# A minibinder against a Brassica LOB domain-containing protein

The surface that the binder covers on this Brassica LOB domain-containing protein is mostly helical. Leucine, methionine and aromatic side chains form a nonpolar patch, with charged and polar groups around it.

Target sequence: MEALGTDTKHGRCCVCMVKNKICTRKCEFAAYFPNEMQGDYEAGTKLFGTPNIIRMMKLAPHEQKHLLASSILKEGAAWIRGGYGVI

Starting binder, a 92-residue minibinder: SLSLLLIIFKILPASKKGASKFLKAMYPGMSPDRFVAVMIHELAKIKRESPKVYEKIKKRLLEVLANLTDPKGIEIRRKVIKRIEELEKASQ

The patch includes the target's Leu47, Phe48, Met56, Leu59, Leu67 and Leu68, and the binder meets it mainly through its first three helices. All structures and outcomes here are computed predictions, untested by experiment. Each design is compared with its parent, the best design up to that point, and every mutation is in the binder.

## F22L

Phe22, in the binder's second helix, rests against the target's Met56, Leu59 and Leu68. Carrying F22L, the binder forms an interaction that is predicted to be weaker than the parent's. The variant has no reliable placement on the target. Leucine is nonpolar too, but probably fills this space less fully than a broad aromatic ring.

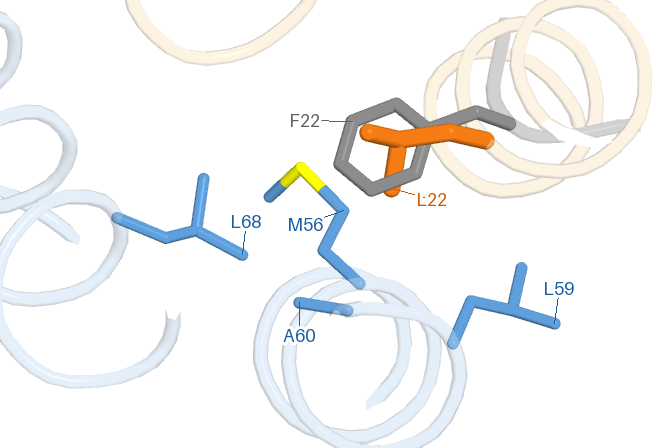
F22L beside the target's Met56, Leu59, Ala60 and Leu68, with the old side chain gray, the new one orange and target residues blue. The close-ups each come from a single predicted structure, whose polar contacts are dashed; some don't hold up in repeat predictions, and the text doesn't count them.

## F22R

Arginine replaces the same ring among the target's Met56, Leu59 and Leu68. Carrying F22R, the design is probably a far weaker binder than the parent. No dependable pose emerges. A charged group would give up water here without finding a countercharge, which may explain the large loss.

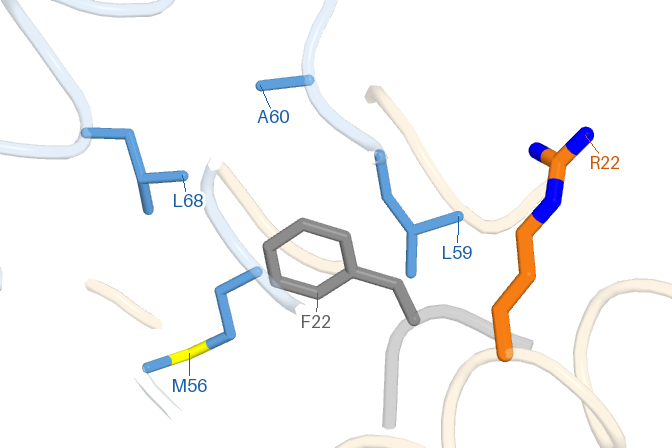
F22R laid onto the parent's pose, near the target's Met56, Leu59, Ala60 and Leu68.

## I7M and K21I

The binder's Ile7, in the first helix, touches the target's Leu67, while Lys21, in the second, lies along the target's Leu59. Benchmarked against the parent, the I7M/K21I variant ranks lower for predicted binding. Its position is uncertain. Both replacements are nonpolar, so offering greasy side chains to leucines is apparently not enough, though either mutation could be responsible.

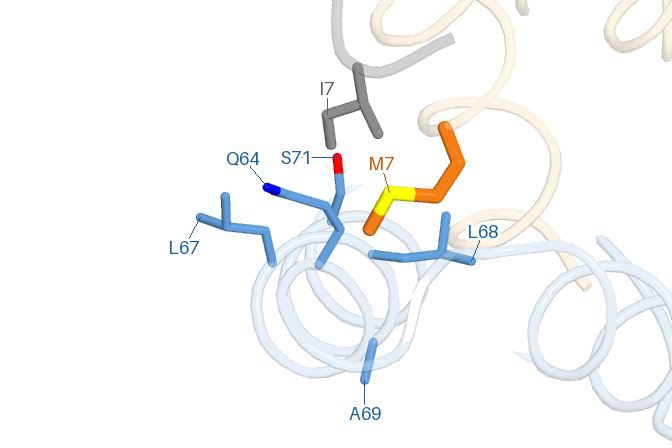
I7M laid onto the parent's pose, near the target's Gln64, Leu67, Leu68 and Ser71.

## S1E and I11Q

Ser1, at the binder's tip, meets the target's Lys74, and Ile11, in the first helix, meets the target's Gln64. With S1E and I11Q in place, the binder appears to underperform the parent in the prediction. No trustworthy arrangement is found. Lost nonpolar surface at position 11 might outweigh any attraction between glutamate and lysine, but the effects cannot be separated.

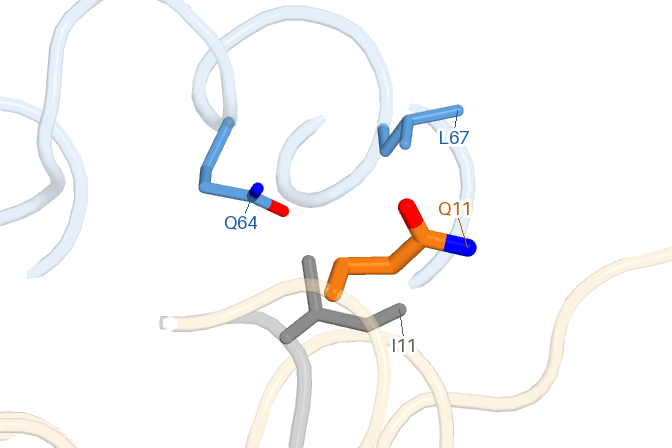
I11Q with the target's Gln64 and Leu67.

## E42Y

Glu42, in the binder's third helix, sits against the target's Glu75, bringing like charges together. Carrying E42Y, the binder is predicted to interact more weakly than the parent. Its pose is unresolved. Removing a repulsion would ordinarily help, so the contacts do not explain the result; tyrosine may simply be too bulky.

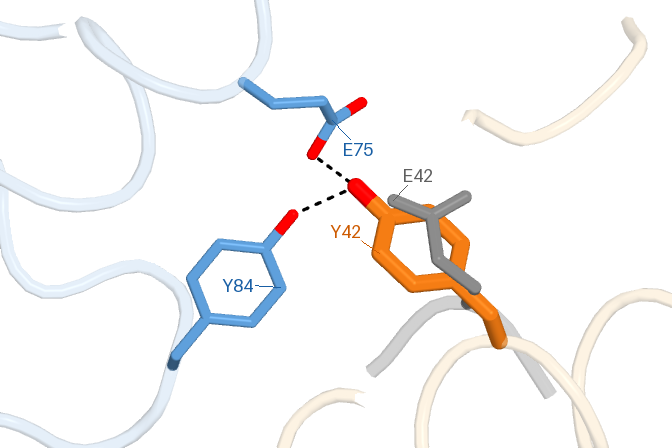
E42Y with the target's Glu75 and Tyr84.

## F22E

Glutamate takes the place of the binder's Phe22, the ring contacting the target's Met56, Leu59 and Leu68. Carrying F22E, the design is expected to be a much weaker binder than the parent. It cannot be placed with confidence. Since arginine also fares badly, this nonpolar site seems to reject charge of either sign.

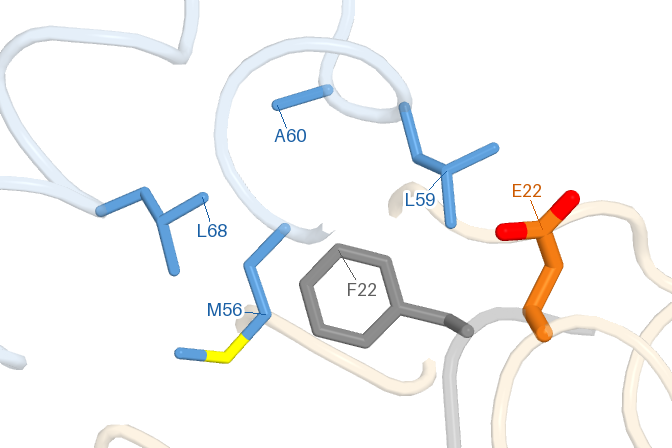
F22E laid onto the parent's pose, near the target's Met56, Leu59, Ala60 and Leu68.

## P28G

Pro28, in the loop after the binder's second helix, leans on the target's Arg55. Benchmarked against the parent, the P28G variant ranks higher for predicted binding and becomes the new parent.

Gly28 only grazes the target's Asn52, but contacts shift elsewhere. The binder's Ile7 gains the target's Ser71, and its Ile11 gains Leu68. The binder's Ser1 and Leu4 leave the target's Lys74 and Phe48, respectively, and its Ala25 loses a backbone hydrogen bond to Arg55. Exchanging rigid proline for flexible glycine may let the helices settle differently.

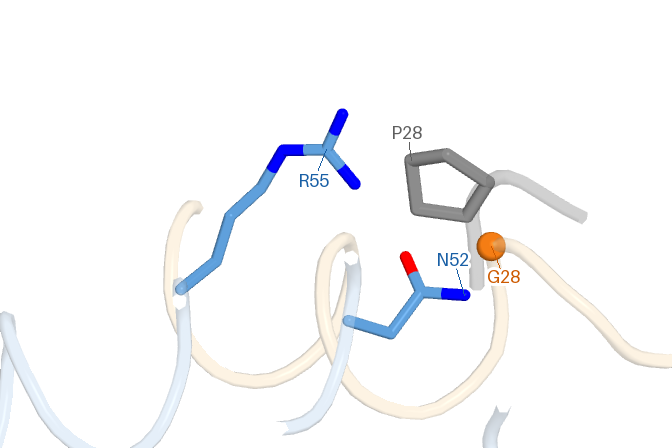
P28G with the target's Asn52 and Arg55.

## L4F

Leu4, in the binder's first helix, now lies against the target's Ser71 and Glu75. With L4F in place, the binder is predicted to outbind the parent by a wide margin, and this design becomes the parent. Phe4 keeps both contacts and also reaches the target's Phe48. The larger ring probably fills a gap while gaining an aromatic partner.

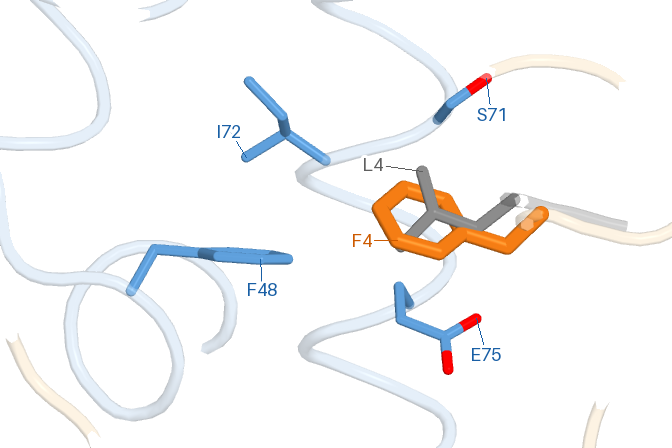
L4F with the target's Phe48, Ser71, Ile72 and Glu75.

## I40V

Ile40, in the binder's third helix, makes no persistent contact with the target. Carrying I40V, the binder forms a predicted interaction that roughly matches the parent's. Val40 also stays clear of the target, so losing a methylene group probably matters little. The mutation is not kept.

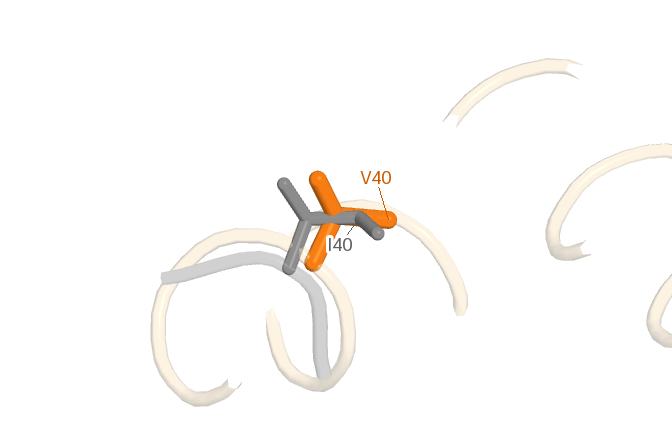
I40V, with no target residue close enough to be drawn.

## F4Y and F22R

The binder's Phe4 contacts the target's Phe48, Ser71 and Glu75, and its Phe22 contacts Met56, Leu59 and Leu68. Carrying F4Y and F22R, the design is probably a far weaker binder than the parent. It has no credible pose. F22R alone caused a large predicted loss earlier and could account for this one, leaving the effect of the tyrosine unknown.

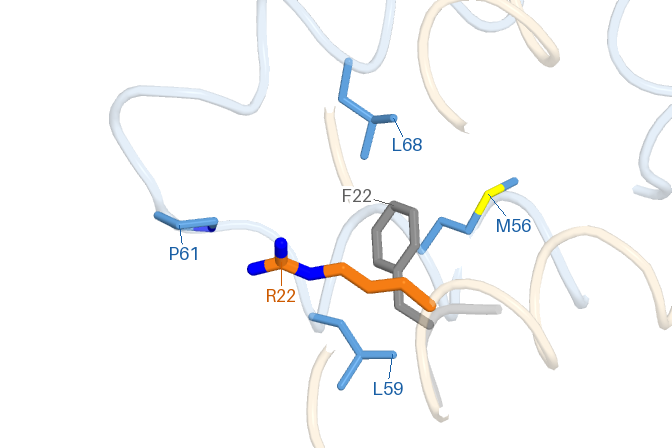
F22R laid onto the parent's pose, near the target's Met56, Leu59, Pro61 and Leu68.

## M26R

Met26, in the binder's second helix, presses against the target's Met56. Benchmarked against the parent, the M26R variant ranks far lower for predicted binding. Its placement becomes unreliable. Methionine can mold itself to a nonpolar neighbor, whereas arginine probably brings a charge into a poorly hydrated part of the interface.

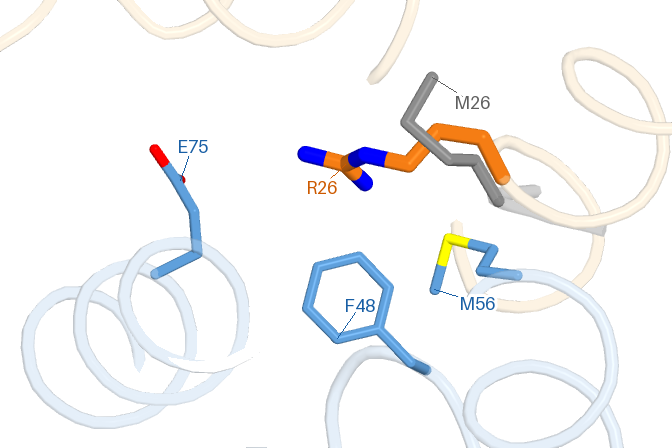
M26R with the target's Phe48, Met56 and Glu75.

## A25L

Ala25, also in the binder's second helix, abuts the target's Arg55. With A25L in place, the binder appears to fall far short of the parent in computed binding.

Leu25 still touches the target's Arg55. The binder's Ile11 gains the target's Pro61 and its Met26 a backbone hydrogen bond to Asn52. However, the binder's Phe22 loses the target's Leu68, and its Ile7 trades Ser71 for Leu68. The larger side chain may act as a wedge, disturbing the fit of the nearby ring.

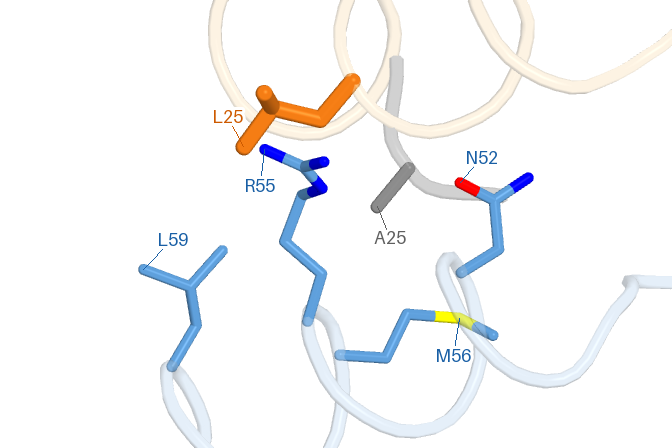
A25L with the target's Asn52, Arg55, Met56 and Leu59.

## L2V

Leu2, ahead of the binder's first helix, has no lasting contact with the target. Carrying L2V, the binder is predicted to interact about as strongly as the parent. Val2 likewise finds no steady partner, consistent with a position outside the interface. The parent stays unchanged.

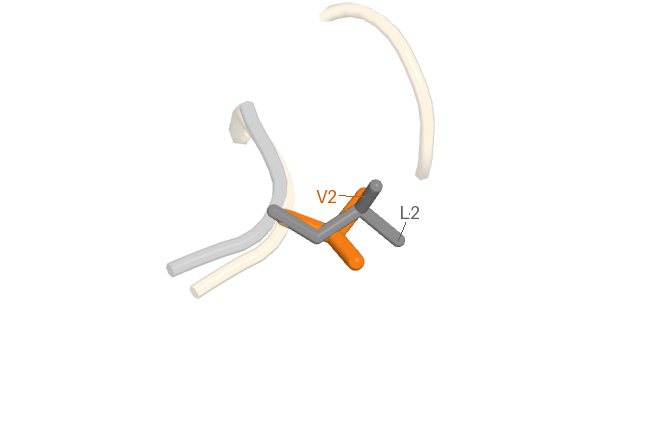
L2V, with no target residue near enough to be shown.

## I7Q and F22V

The binder's Ile7 touches the target's Leu67 and Ser71, and its Phe22 touches Met56, Leu59 and Leu68. Carrying I7Q and F22V, the design is expected to be a much weaker binder than the parent. No convincing pose results. Valine probably underfills the site of the ring, and glutamine sets a polar group beside a leucine, but their shares of the loss are unknown.

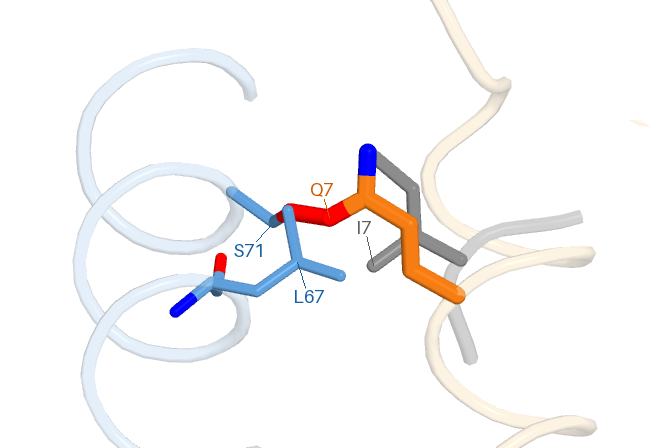
I7Q with the target's Leu67 and Ser71.

## I7V and K72E

The binder's Ile7 rests on the target's Leu67 and Ser71, while the binder's Lys72, in its fifth helix, has no regular target contact. Benchmarked against the parent, the I7V/K72E variant ranks higher for predicted binding, and both mutations pass into the new parent.

Val7 keeps the same partners, and Glu72 remains off the interface. The binder's Lys10 gains the target's Leu67, its Ala25 gains Met56, and its Met26 makes a backbone hydrogen bond to Asn52. The smaller valine may allow a closer fit, or the charge reversal may act indirectly; neither is tested alone.

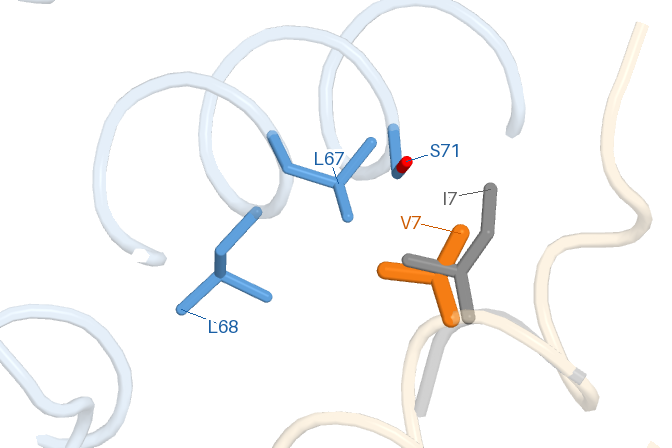
I7V with the target's Leu67, Leu68 and Ser71.

## F4L

The binder's Phe4 spans the target's Phe48, Ser71 and Glu75. With F4L in place, the binder is predicted to underperform the parent. Leu4 holds the target's Ser71 and Glu75 but no longer reaches Phe48. Elsewhere, the binder's Ala37 gains the target's Tyr84 and its Ile11 loses Ala60. This reversal supports the inference that the contact between rings underlies the benefit of L4F.

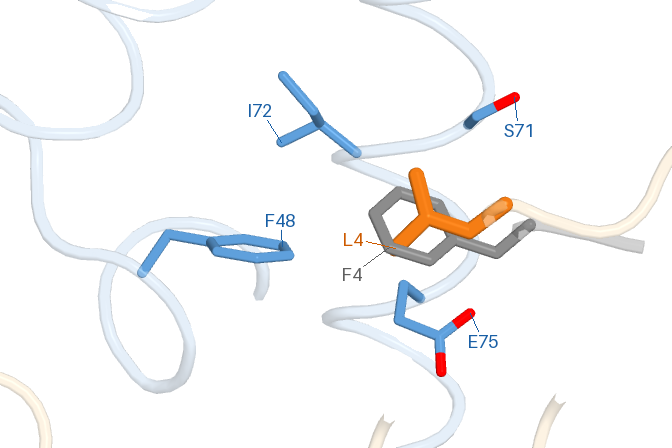
F4L with the target's Phe48, Ser71, Ile72 and Glu75.

## F22A

Alanine strips the binder's Phe22 of the ring that meets the target's Met56, Leu59 and Leu68. Carrying F22A, the binder forms a far weaker predicted interaction than the parent.

Ala22 merely brushes the target's Leu59. The binder's Phe4, Val7 and Ile11 pick up the target's Met56, Leu68 and Pro61, respectively. Meanwhile the binder's Lys21 and Ala25 lose the target's Leu59 and Met56, and its Gly28 loses a backbone hydrogen bond to Asn52. The first helix seems to shift toward the vacancy without making up for the ring.

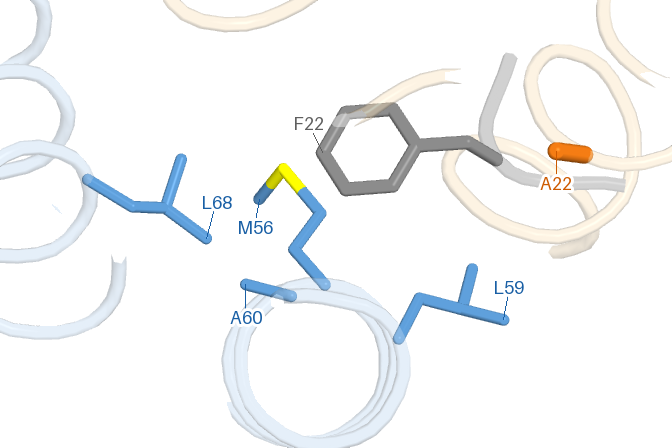
F22A with the target's Met56, Leu59, Ala60 and Leu68.

## A25Q and R34A

The binder's Ala25 touches the target's Arg55 and Met56. Its Arg34, in the third helix, hydrogen-bonds to the backbone of the target's Lys46 and Leu47 and lies against Leu47 and Trp79. Carrying A25Q and R34A, the design is probably a far weaker binder than the parent.

Gln25 retains only the target's Arg55, and Ala34 only Trp79. The binder's first helix rearranges its contacts, and its Lys21 leaves the target's Leu59. Crowding at position 25, as suspected with leucine, and the lost hydrogen bonds are both plausible causes.

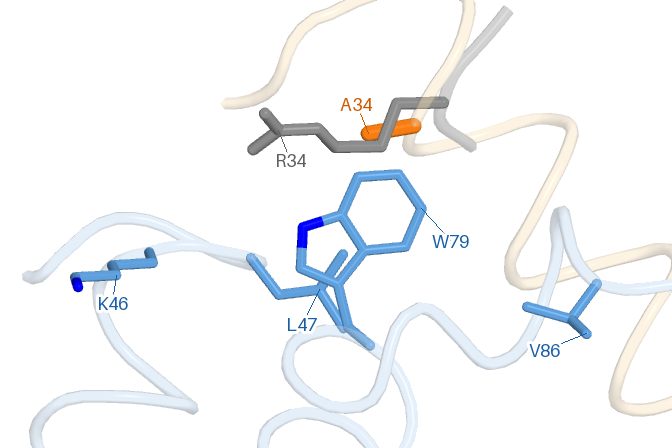
R34A with the target's Lys46, Leu47, Trp79 and Val86.

## The resulting design

The best design carries L4F, I7V, P28G and K72E. Its modelled interface is confident, and it is predicted to bind far better than the starting binder.

Final sequence: SLSFLLVIFKILPASKKGASKFLKAMYGGMSPDRFVAVMIHELAKIKRESPKVYEKIKKRLLEVLANLTDPEGIEIRRKVIKRIEELEKASQ

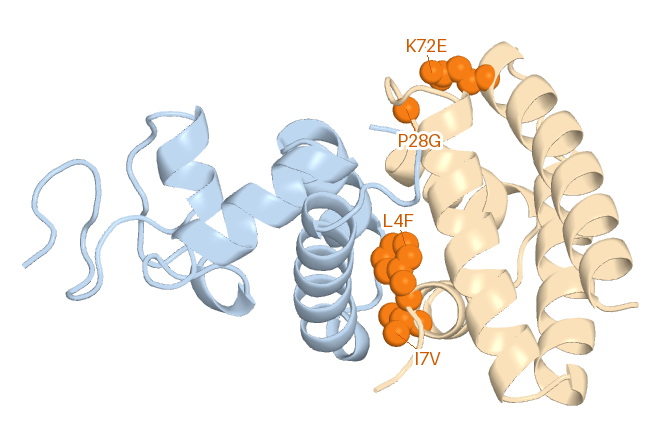
The final complex, with the target pale blue, the binder pale orange and side chains that differ from the start as orange spheres.

## What the predictions favor

The predictions favor two aromatic anchors on the binder: Phe22 against the target's Met56, Leu59 and Leu68, and Phe4 reaching the target's Phe48. Leucine does less well at either position. Around these anchors they favor nonpolar methionine at binder position 26, small alanine at 25 and flexible glycine at 28, whose backbone hydrogen-bonds to the target's Asn52 in the final model.

Evidence from paired mutations is less certain, but is consistent with compact nonpolar side chains at binder positions 7 and 11 and an arginine at 34 that hydrogen-bonds to the target's backbone. Conservative changes at positions 2 and 40 make little predicted difference, and tyrosine is no remedy for the like charges at 42. The changes to avoid most are charge at binder positions 22 or 26, a smaller side chain at 22 and added bulk at 25.